# Substitutions in a minibinder against a Micrococcales UTRA domain

The target is a UTRA domain-containing protein from Micrococcales, and the sequence here may be just one domain of it.

Target sequence: MVRRENWYFADDEPMQQGVTYIPSEVAEGTPLADSADMGKGSLYARFADRGYVIASIREEVSARMPGPDEARRLHIPDGIPVLEVLHTGIDTAGRPFEVTRFVMRADYNAVQYTMPINEEGAK

The site is mostly a face of strands, bordered by loops and helices. A 74-residue minibinder lays its second helix across it, with support from its third.

Starting binder: LKPSNVDLSGFSERERRVFHLGMEAAARLVEDGQLTSDFVEAFIVAFLDSAREQGREPTIEDFRALLFALFPPQ

Computed backbone of the complex, before any changes:
């Protein structure tokens, strides 16, 4: 199992950290296993190479106070909460196949949604 | 049970116990085709990492609550 870390900065301050958890069977023999330069968009192409074709994304967002390790790594002042986003990639067969966990300083970040409404959902 | 491909050498005894119990807790979801073993392994590791980073002790009870809230049995 491979962990891929990503860091996001604003004005030289860390804003969020992401970790993508990849099974070794999926990562083996691809850049997912040992490349530091793999971005999240490129990640889904590597999953597709292994037959995991993304069709939808599920995200669970929760607010909490940071743990000591998170506060240190993200330079979080006392009293500033984090948003934890549990991101799940879902394939064309409707099966979850990857999970990414984001920890985001709430003073630098917002989560935004646009949700289209269709005739099936209106019933 | 399918043998795990996850390297657990960096985990504590409690974390390893929760990992194995978590795989057992998800077994029905895997057998029913709702989840894959590979996804469940990744999901448990993400749970364990989150608990460690929060300074919280992981428990199977907390894992089961999260698992079934997100992936209710059909």
């Amino acid at each position: 199992m491979v962990r891929r870390e990503n860091w996001y900065f604003a004005d030289d301050e860390p804003m969020q950290q992401g970790v993508t958890y990849i099974p070794s069977e999926v990562a083996e023999g691809t850049p997912l296993a040992d490349s530091a330069d793999m971005g999240k968009g490129s990640l889904y192409a590597r999953f597709a190479d292994r037959g995991y074709v993304i069709a939808s994304i599920r995200e669970e967002v929760s607010a909490r106070m940071p743990g000591p390790d998170e506060a240190r790594r993200l330079h979080i002042p006392d009293g500033i909460p984090v948003l934890e986003v549990l991101h799940t990639g879902i394939d064309t067969a409707g099966r979850p196949f990857e999970v990414t966990r984001f920890v985001m300083r709430a003073d630098y970040n917002a989560v935004q949604y646009t949700m289209p409404i269709n005739e099936e959902g209106a019933k | 049970l399918k043998p795990s491909n996850v390297d657990l050498s960096g985990f504590s005894e409690r974390e390893r116990r929760v990992f194995h119990l978590g795989m057992e807790a998800a077994a029905r979801l895997v057998e029913d085709g709702q989840l894959t073993s590979d996804f469940v392994e990744a999901f448990i590791v993400a749970f364990l990492d989150s608990a460690r980073e929060q300074g919280r002790e992981p428990t199977i009870e907390d894992f089961r609550a999260l698992l079934f809230a997100l992936f209710p049995p059909q």

Target residues Y21, P23, L86, P96, F97 and V99 offer a largely nonpolar surface, with the hydroxyl of T88 among them. Around it lie the target's charged R3, E25, R58, E60, R64, E70, R73, E84 and R101.

All structures and binding outcomes here are predictions, with no experiment behind them. The trials form a ranked series of variants, each made from and compared with the best design so far, the baseline.

## Trial 1: D38→Y + D49→W

Predicted affinity with D38→Y + D49→W declines from the baseline. Binder D49, on helix 2, makes a salt bridge to target R3 and a hydrogen bond to target Y21; tryptophan gives up both and rests against target R95. Binder residue 38 leaves target P23 for R58 and T88 as the whole binder shifts, and binder E53 loses its bridge to target R101. The lost polar anchors probably matter, though either substitution could cause the shift.

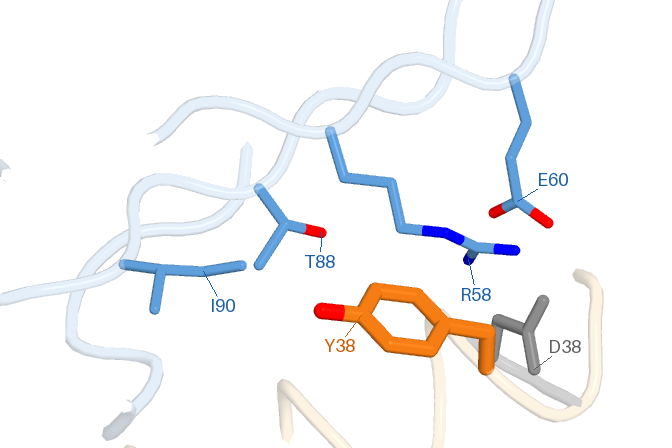
D38→Y near target R58 and T88, with the old binder overlaid on the new pose, the old side chain gray, the new one orange and target residues blue. Here and below, any dashes link polar atoms that lie close in one sampled model; a bond that most other predictions lack is treated as absent in the text.

## Trial 2: D49→S + Q54→K

Computed against the baseline, D49→S + Q54→K is negative for binding. Serine keeps the hydrogen bond to target Y21 but loses the packing on that ring and the salt bridge to target R3. Binder K54 still lies against target R64 and adds a bridge to target E84, which apparently does not make up the difference.

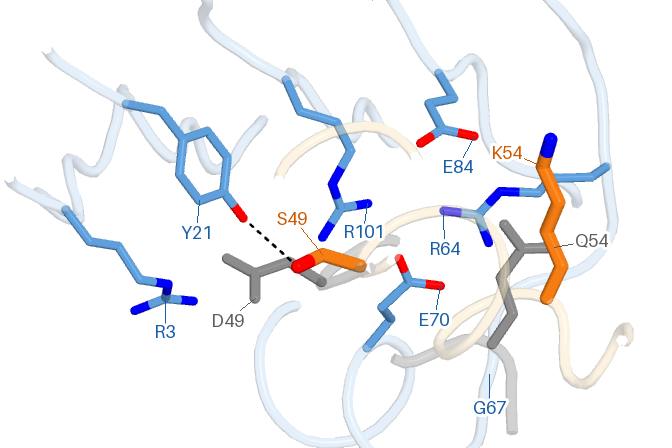
D49→S and Q54→K with target R3, Y21, R64 and E84.

## Trial 3: E53→D

The E53→D variant is predicted to bind the target better. Either acid at this helix 2 position bridges target R73 and R101 while sitting close to the like-charged target E70. Elsewhere, binder F43 gains packing on target V99. The shorter side chain may let the helix seat more comfortably, but its own contacts do not explain the gain. D53 is carried forward.

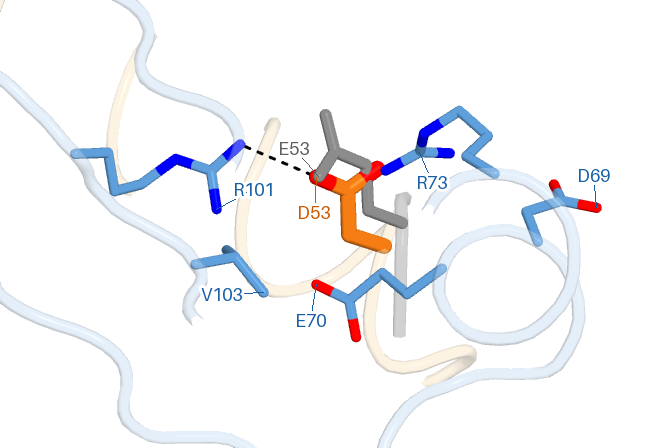
E53→D among target E70, R73 and R101.

## Trial 4: L70→Q

L70→Q is worth a look, because it doesn't move predicted binding. This helix 3 residue keeps its backbone hydrogen bond to target R58 and exchanges packing on that arginine for a hydrogen bond to target E60. It looks like an even trade at a polar edge, and the baseline keeps leucine.

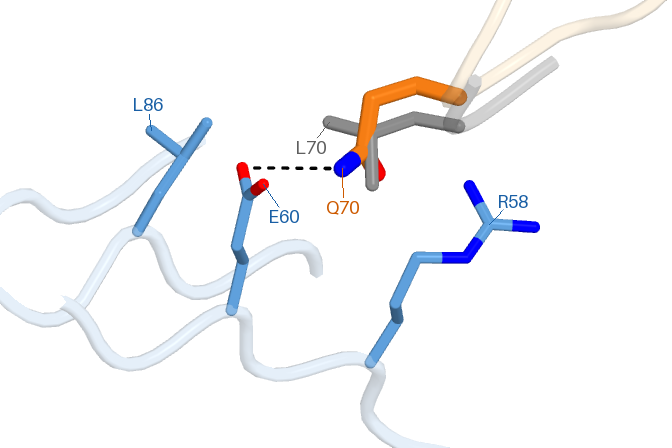
L70→Q beside target R58, E60 and L86.

## Trial 5: D38→W + S50→W

Modelled affinity drops with D38→W + S50→W. Binder D38 loses its hydrogen bond to the backbone of target E25, and the indole spreads over target P23, F47, Y52 and F97. Binder W50 hydrogen-bonds to target E84, as serine does, and adds packing on target E84 and L86. Between them, however, binder F39, A42 and F43 each lose packing, suggesting that the added bulk disturbs the seating of helix 2.

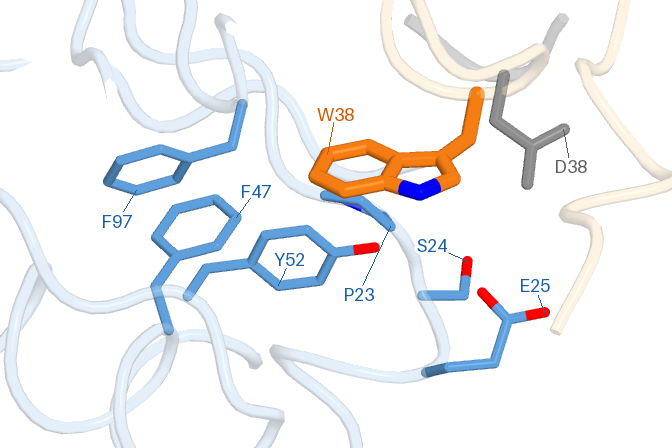
D38→W with target P23, E25, F47, Y52 and F97.

## Trial 6: P3→E

Set against the baseline, P3→E is flat for computed binding. Neither side chain in this binder loop makes lasting contact with the target, which probably accounts for the indifference. Proline stays.

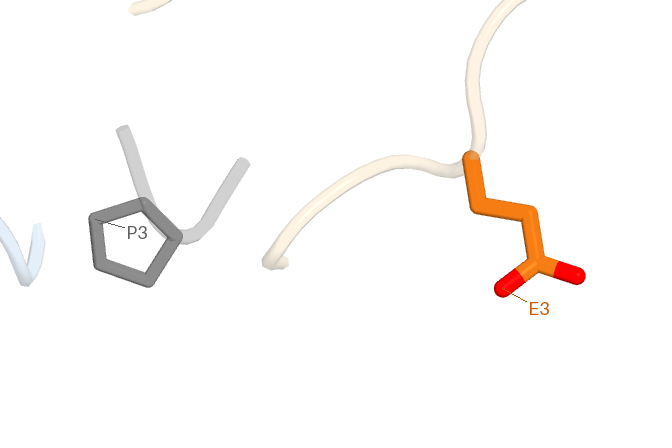
P3→E with the old binder overlaid on the new pose and no target residue near enough to draw.

## Trial 7: D53→H

D53→H is expected to leave the binder less able to bind. Histidine still touches target E70 and hydrogen-bonds to target R101, but the salt bridges to target R73 and R101 are gone. Pairing an acid with those arginines seems to outweigh any repulsion from the nearby glutamate.

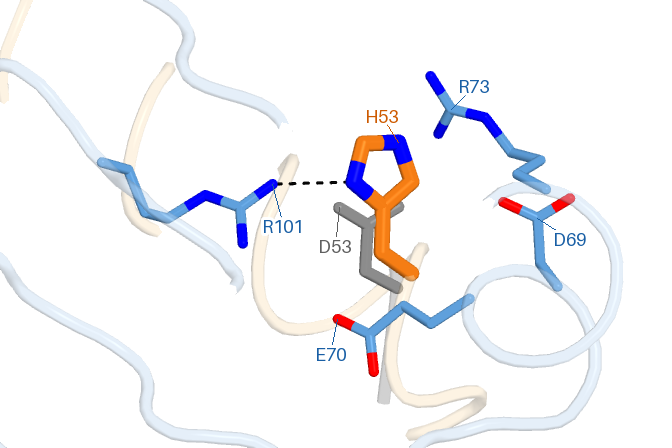
D53→H among target E70, R73 and R101.

## Trial 8: S50→H + D53→Y

S50→H + D53→Y deserves a look, because it severely impairs predicted binding. In the baseline, binder S50 hydrogen-bonds to target E84 and binder D53 pairs with target R73 and R101. The variant cannot be placed reliably, so there are no new contacts to interpret. Crowding this polar patch while removing its partner acid is a plausible cause.

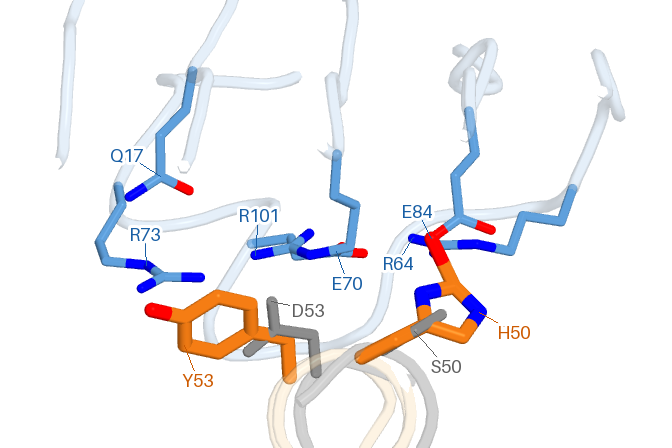
S50→H and D53→Y with target E70, R73, E84 and R101.

## Trial 9: A42→V + L70→T

Predicted affinity with A42→V + L70→T shows no real departure from the baseline. On helix 2, valine keeps alanine's contacts with target Y21 and P23 and also reaches target M1. Threonine turns its side chain from target R58 to E60, with packing and a hydrogen bond. Both appear tolerated, and neither is kept.

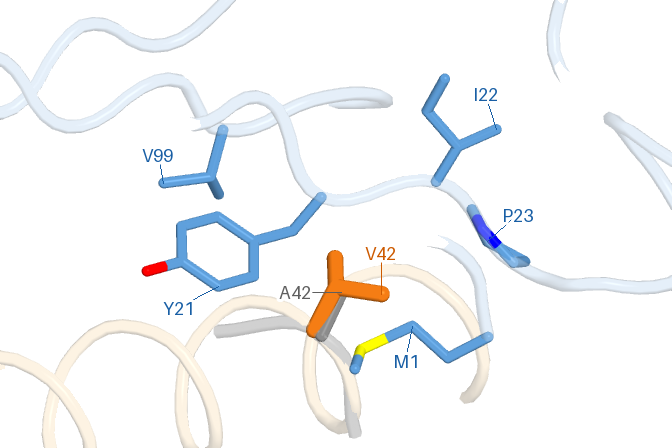
A42→V beside target M1, Y21 and P23.

## Trial 10: F39→M + A69→R

Computed against the baseline, F39→M + A69→R is positive for binding. On helix 2, methionine retains the ring's contacts with target P23, P96, F97 and E98 but drops target T88 and V99. Binder F43 picks up target T88 and P96, while binder A42 leaves target Y21. On helix 3, where alanine has no stable contact, arginine makes a salt bridge to target E60 and a backbone hydrogen bond to target R58.

The new charge pair is an attractive explanation, but repacking around the flexible methionine could also contribute. Both substitutions enter the baseline.

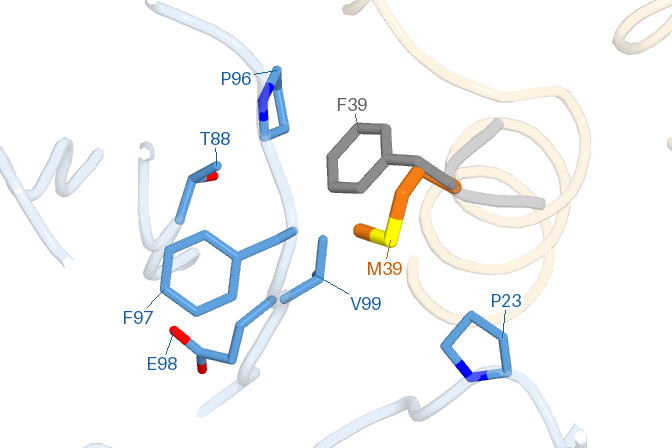
F39→M against target P23, T88, P96, F97 and E98.

## Trial 11: F43→Y + L70→Q

The F43→Y + L70→Q variant is predicted to be better able to bind. On helix 2, tyrosine stays on target V99, trades target P96 for L86, and hydrogen-bonds to target T88 where phenylalanine only packs. A ring tipped with a hydroxyl suits a greasy surface containing a threonine. At binder position 70, a backbone hydrogen bond to target R58 gives way to glutamine hydrogen-bonding and packing with that arginine.

L70→Q alone is neutral in trial 4, which points toward the tyrosine, but the surroundings have changed and the credit is uncertain. Both are carried forward.

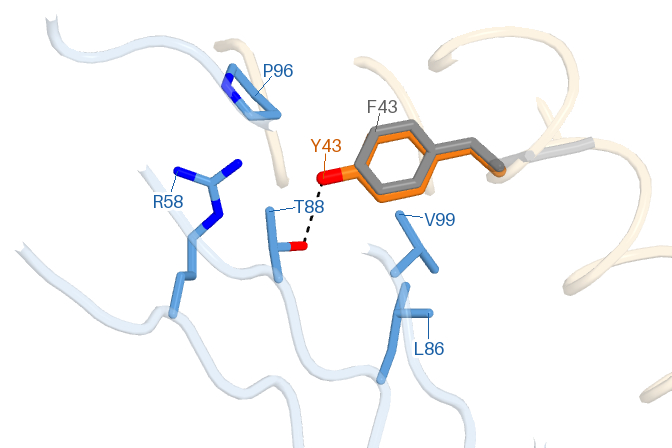
F43→Y with target L86, T88, P96 and V99.

## Trial 12: D49→E + F71→L

D49→E + F71→L is of interest because it weakens modelled binding. Glutamate preserves aspartate's links to target R3 and Y21. In the binder's last loop, leucine loses the packing that phenylalanine makes on target P96, and binder M39 and A42 also shed contacts. Aromatic rings stack well on proline, so that loss is the likelier cause, though it is not tested alone.

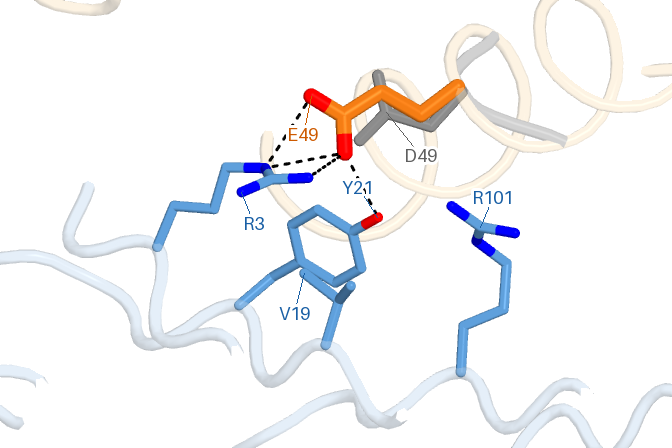
D49→E beside target R3 and Y21.

## Trial 13: N5→V + A46→K

With N5→V + A46→K, predicted affinity falls below the baseline. Binder N5, in a loop, shares a main-chain hydrogen bond with target M1, which valine only grazes. Binder A46, on helix 2, touches target Y21; lysine also reaches target L86, V99 and R101 and bridges to target E84. The cost may lie in the loosened loop or in fitting a long, charged side chain against a partly nonpolar surface.

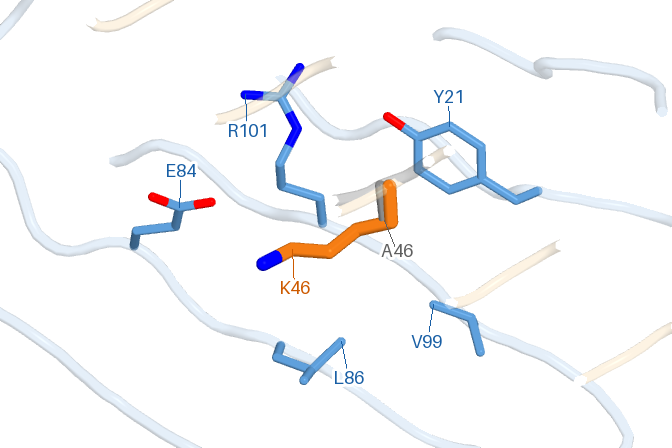
A46→K among target Y21, E84, L86, V99 and R101.

## Trial 14: A46→N + D49→M

The computed outcome for A46→N + D49→M is strongly negative for binding. Asparagine rests on target Y21 as alanine does, with no hydrogen bond to the target for its amide. Methionine loses the bonds to target R3 and Y21 and only brushes the surface. Binder A42 and Q70 lose packing too. Removing the acid probably hurts, as in trials 1 and 2, and the amide may compound it.

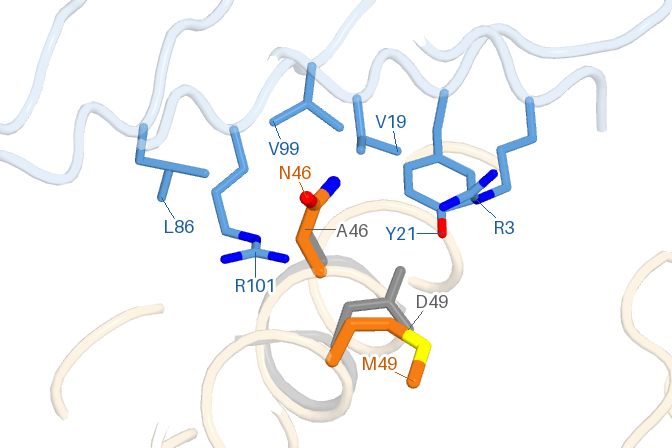
A46→N and D49→M with target R3, Y21, V99 and R101.

## Trial 15: N5→L + A46→I

The N5→L + A46→I variant is expected to bind less well. The binder loop again loses its hydrogen bond to target M1. Isoleucine extends beyond target Y21 to L86, V99, T100 and R101, but binder D49 loses its bridge to target R3 and binder A42 leaves target V99. Bulk at position 46 may come at its neighbours' expense, although the loop substitution clouds that reading.

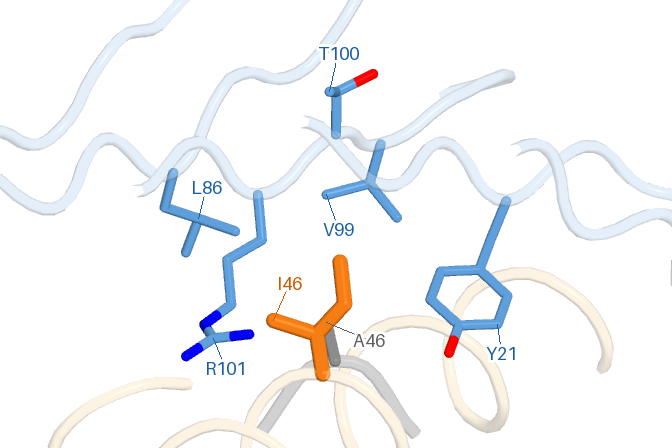
A46→I against target Y21, L86, V99, T100 and R101.

## Trial 16: A42→S + R69→P

A42→S + R69→P merits a look, because it impairs predicted binding. Serine keeps alanine's contact with target V99 but not with target M1. Proline gives up arginine's packing and salt bridge with target E60 and may strain helix 3. This fits a useful role for that bridge without isolating it.

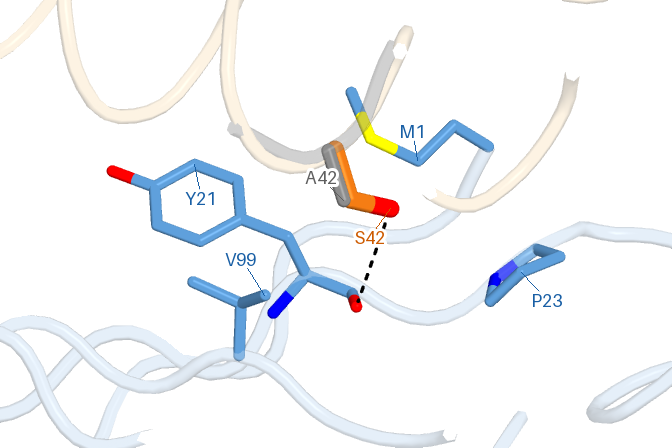
A42→S near target M1, Y21, P23 and V99.

## Trial 17: M39→Y + Q54→N

Modelled affinity declines sharply with M39→Y + Q54→N. Asparagine lies against target R64 just as glutamine does. Binder Y39 leaves target P23 and E98 and hydrogen-bonds to target T88, while binder Y43 loses its own bond to that threonine and binder Q70 lets go of target R58. The tyrosines appear to compete for the same partner, making position 39 the stronger suspect.

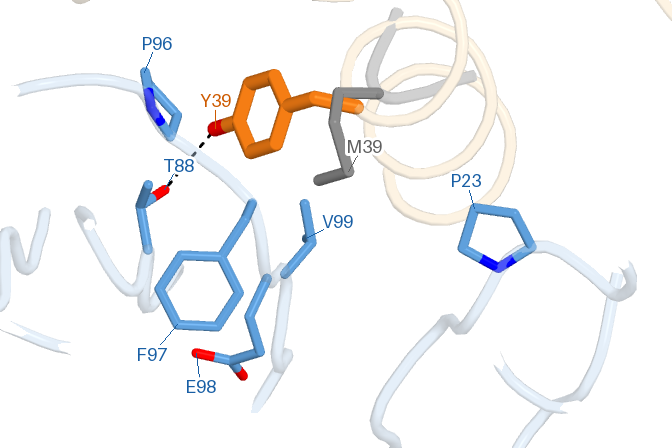
M39→Y with target T88, P96, F97 and V99.

## Trial 18: Q54→E + F71→Y

Compared with the baseline, Q54→E + F71→Y is about flat for predicted binding. Binder residue 54 still rests on target R64, with no salt bridge despite its new charge. Tyrosine keeps a ring on target P96 and adds a hydrogen bond and packing with target R58, while binder M39 slips off target V99. The baseline stands.

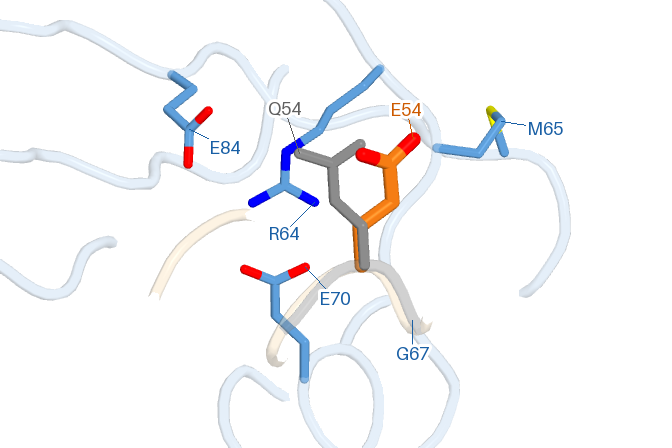
Q54→E near target R64, E70 and E84.

## Trial 19: D38→P + D49→E

D38→P + D49→E is predicted to leave the binder about as able to bind. Proline, early in helix 2, keeps the contact with target P23 and removes a like charge near target E25. Glutamate again holds target R3 and Y21, with packing gained and lost along the helix. Either acid seems workable at binder position 49, unless opposing effects cancel here. Neither substitution is kept.

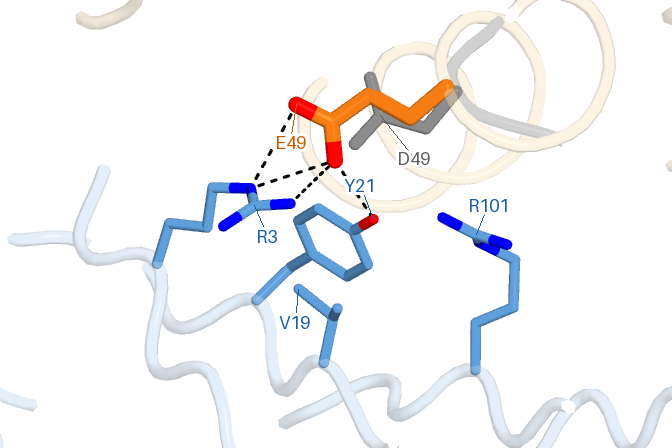
D49→E with target R3, V19, Y21 and R101.

## The final design

The best design is that of trial 11, carrying F39→M + F43→Y + E53→D + A69→R + L70→Q. Its predicted binding is far better than the start's, and its interface is modelled with confidence.

Final binder: LKPSNVDLSGFSERERRVFHLGMEAAARLVEDGQLTSDMVEAYIVAFLDSARDQGREPTIEDFRALLFRQFPPQ

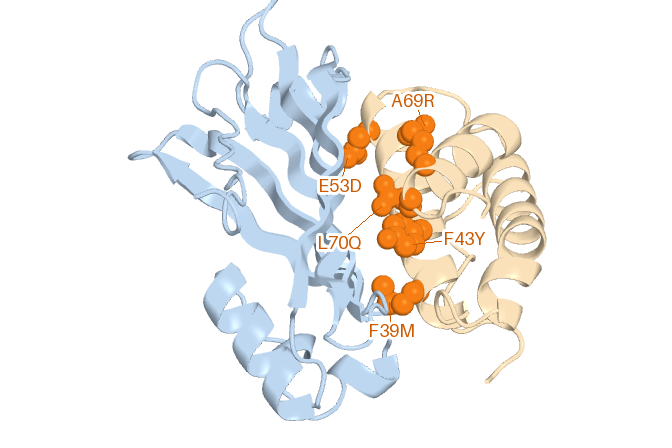
The whole final complex, with the target pale blue, the binder pale orange and side chains that differ from the start as orange spheres.

## What this target wants

The predictions favor a helix that covers the nonpolar face and presents acids to the arginines beside it. Binder position 49 does best with a carboxylate for target R3 and Y21, and position 53 with aspartate for target R73 and R101, the clearest preference from single substitutions. Nearby, the best design keeps small residues: alanine at binder positions 42 and 46, with valine apparently tolerated at 42, and serine at 50 for target E84.

On the evidence of paired substitutions, the models favor binder methionine 39 against target P23 and P96 to V99, tyrosine 43 for target T88, arginine 69 for target E60, and an aromatic residue at 71 on target P96. Binder N5 holds target M1 through its backbone, while position 70 accepts several side chains near target R58 and E60.

The predictions disfavor variants that remove either acid, enlarge binder positions 46 or 50, put large aromatics at 38, or add a competing tyrosine at 39. Extra contact at one position is a poor guide when it costs the rest of the helix its hold.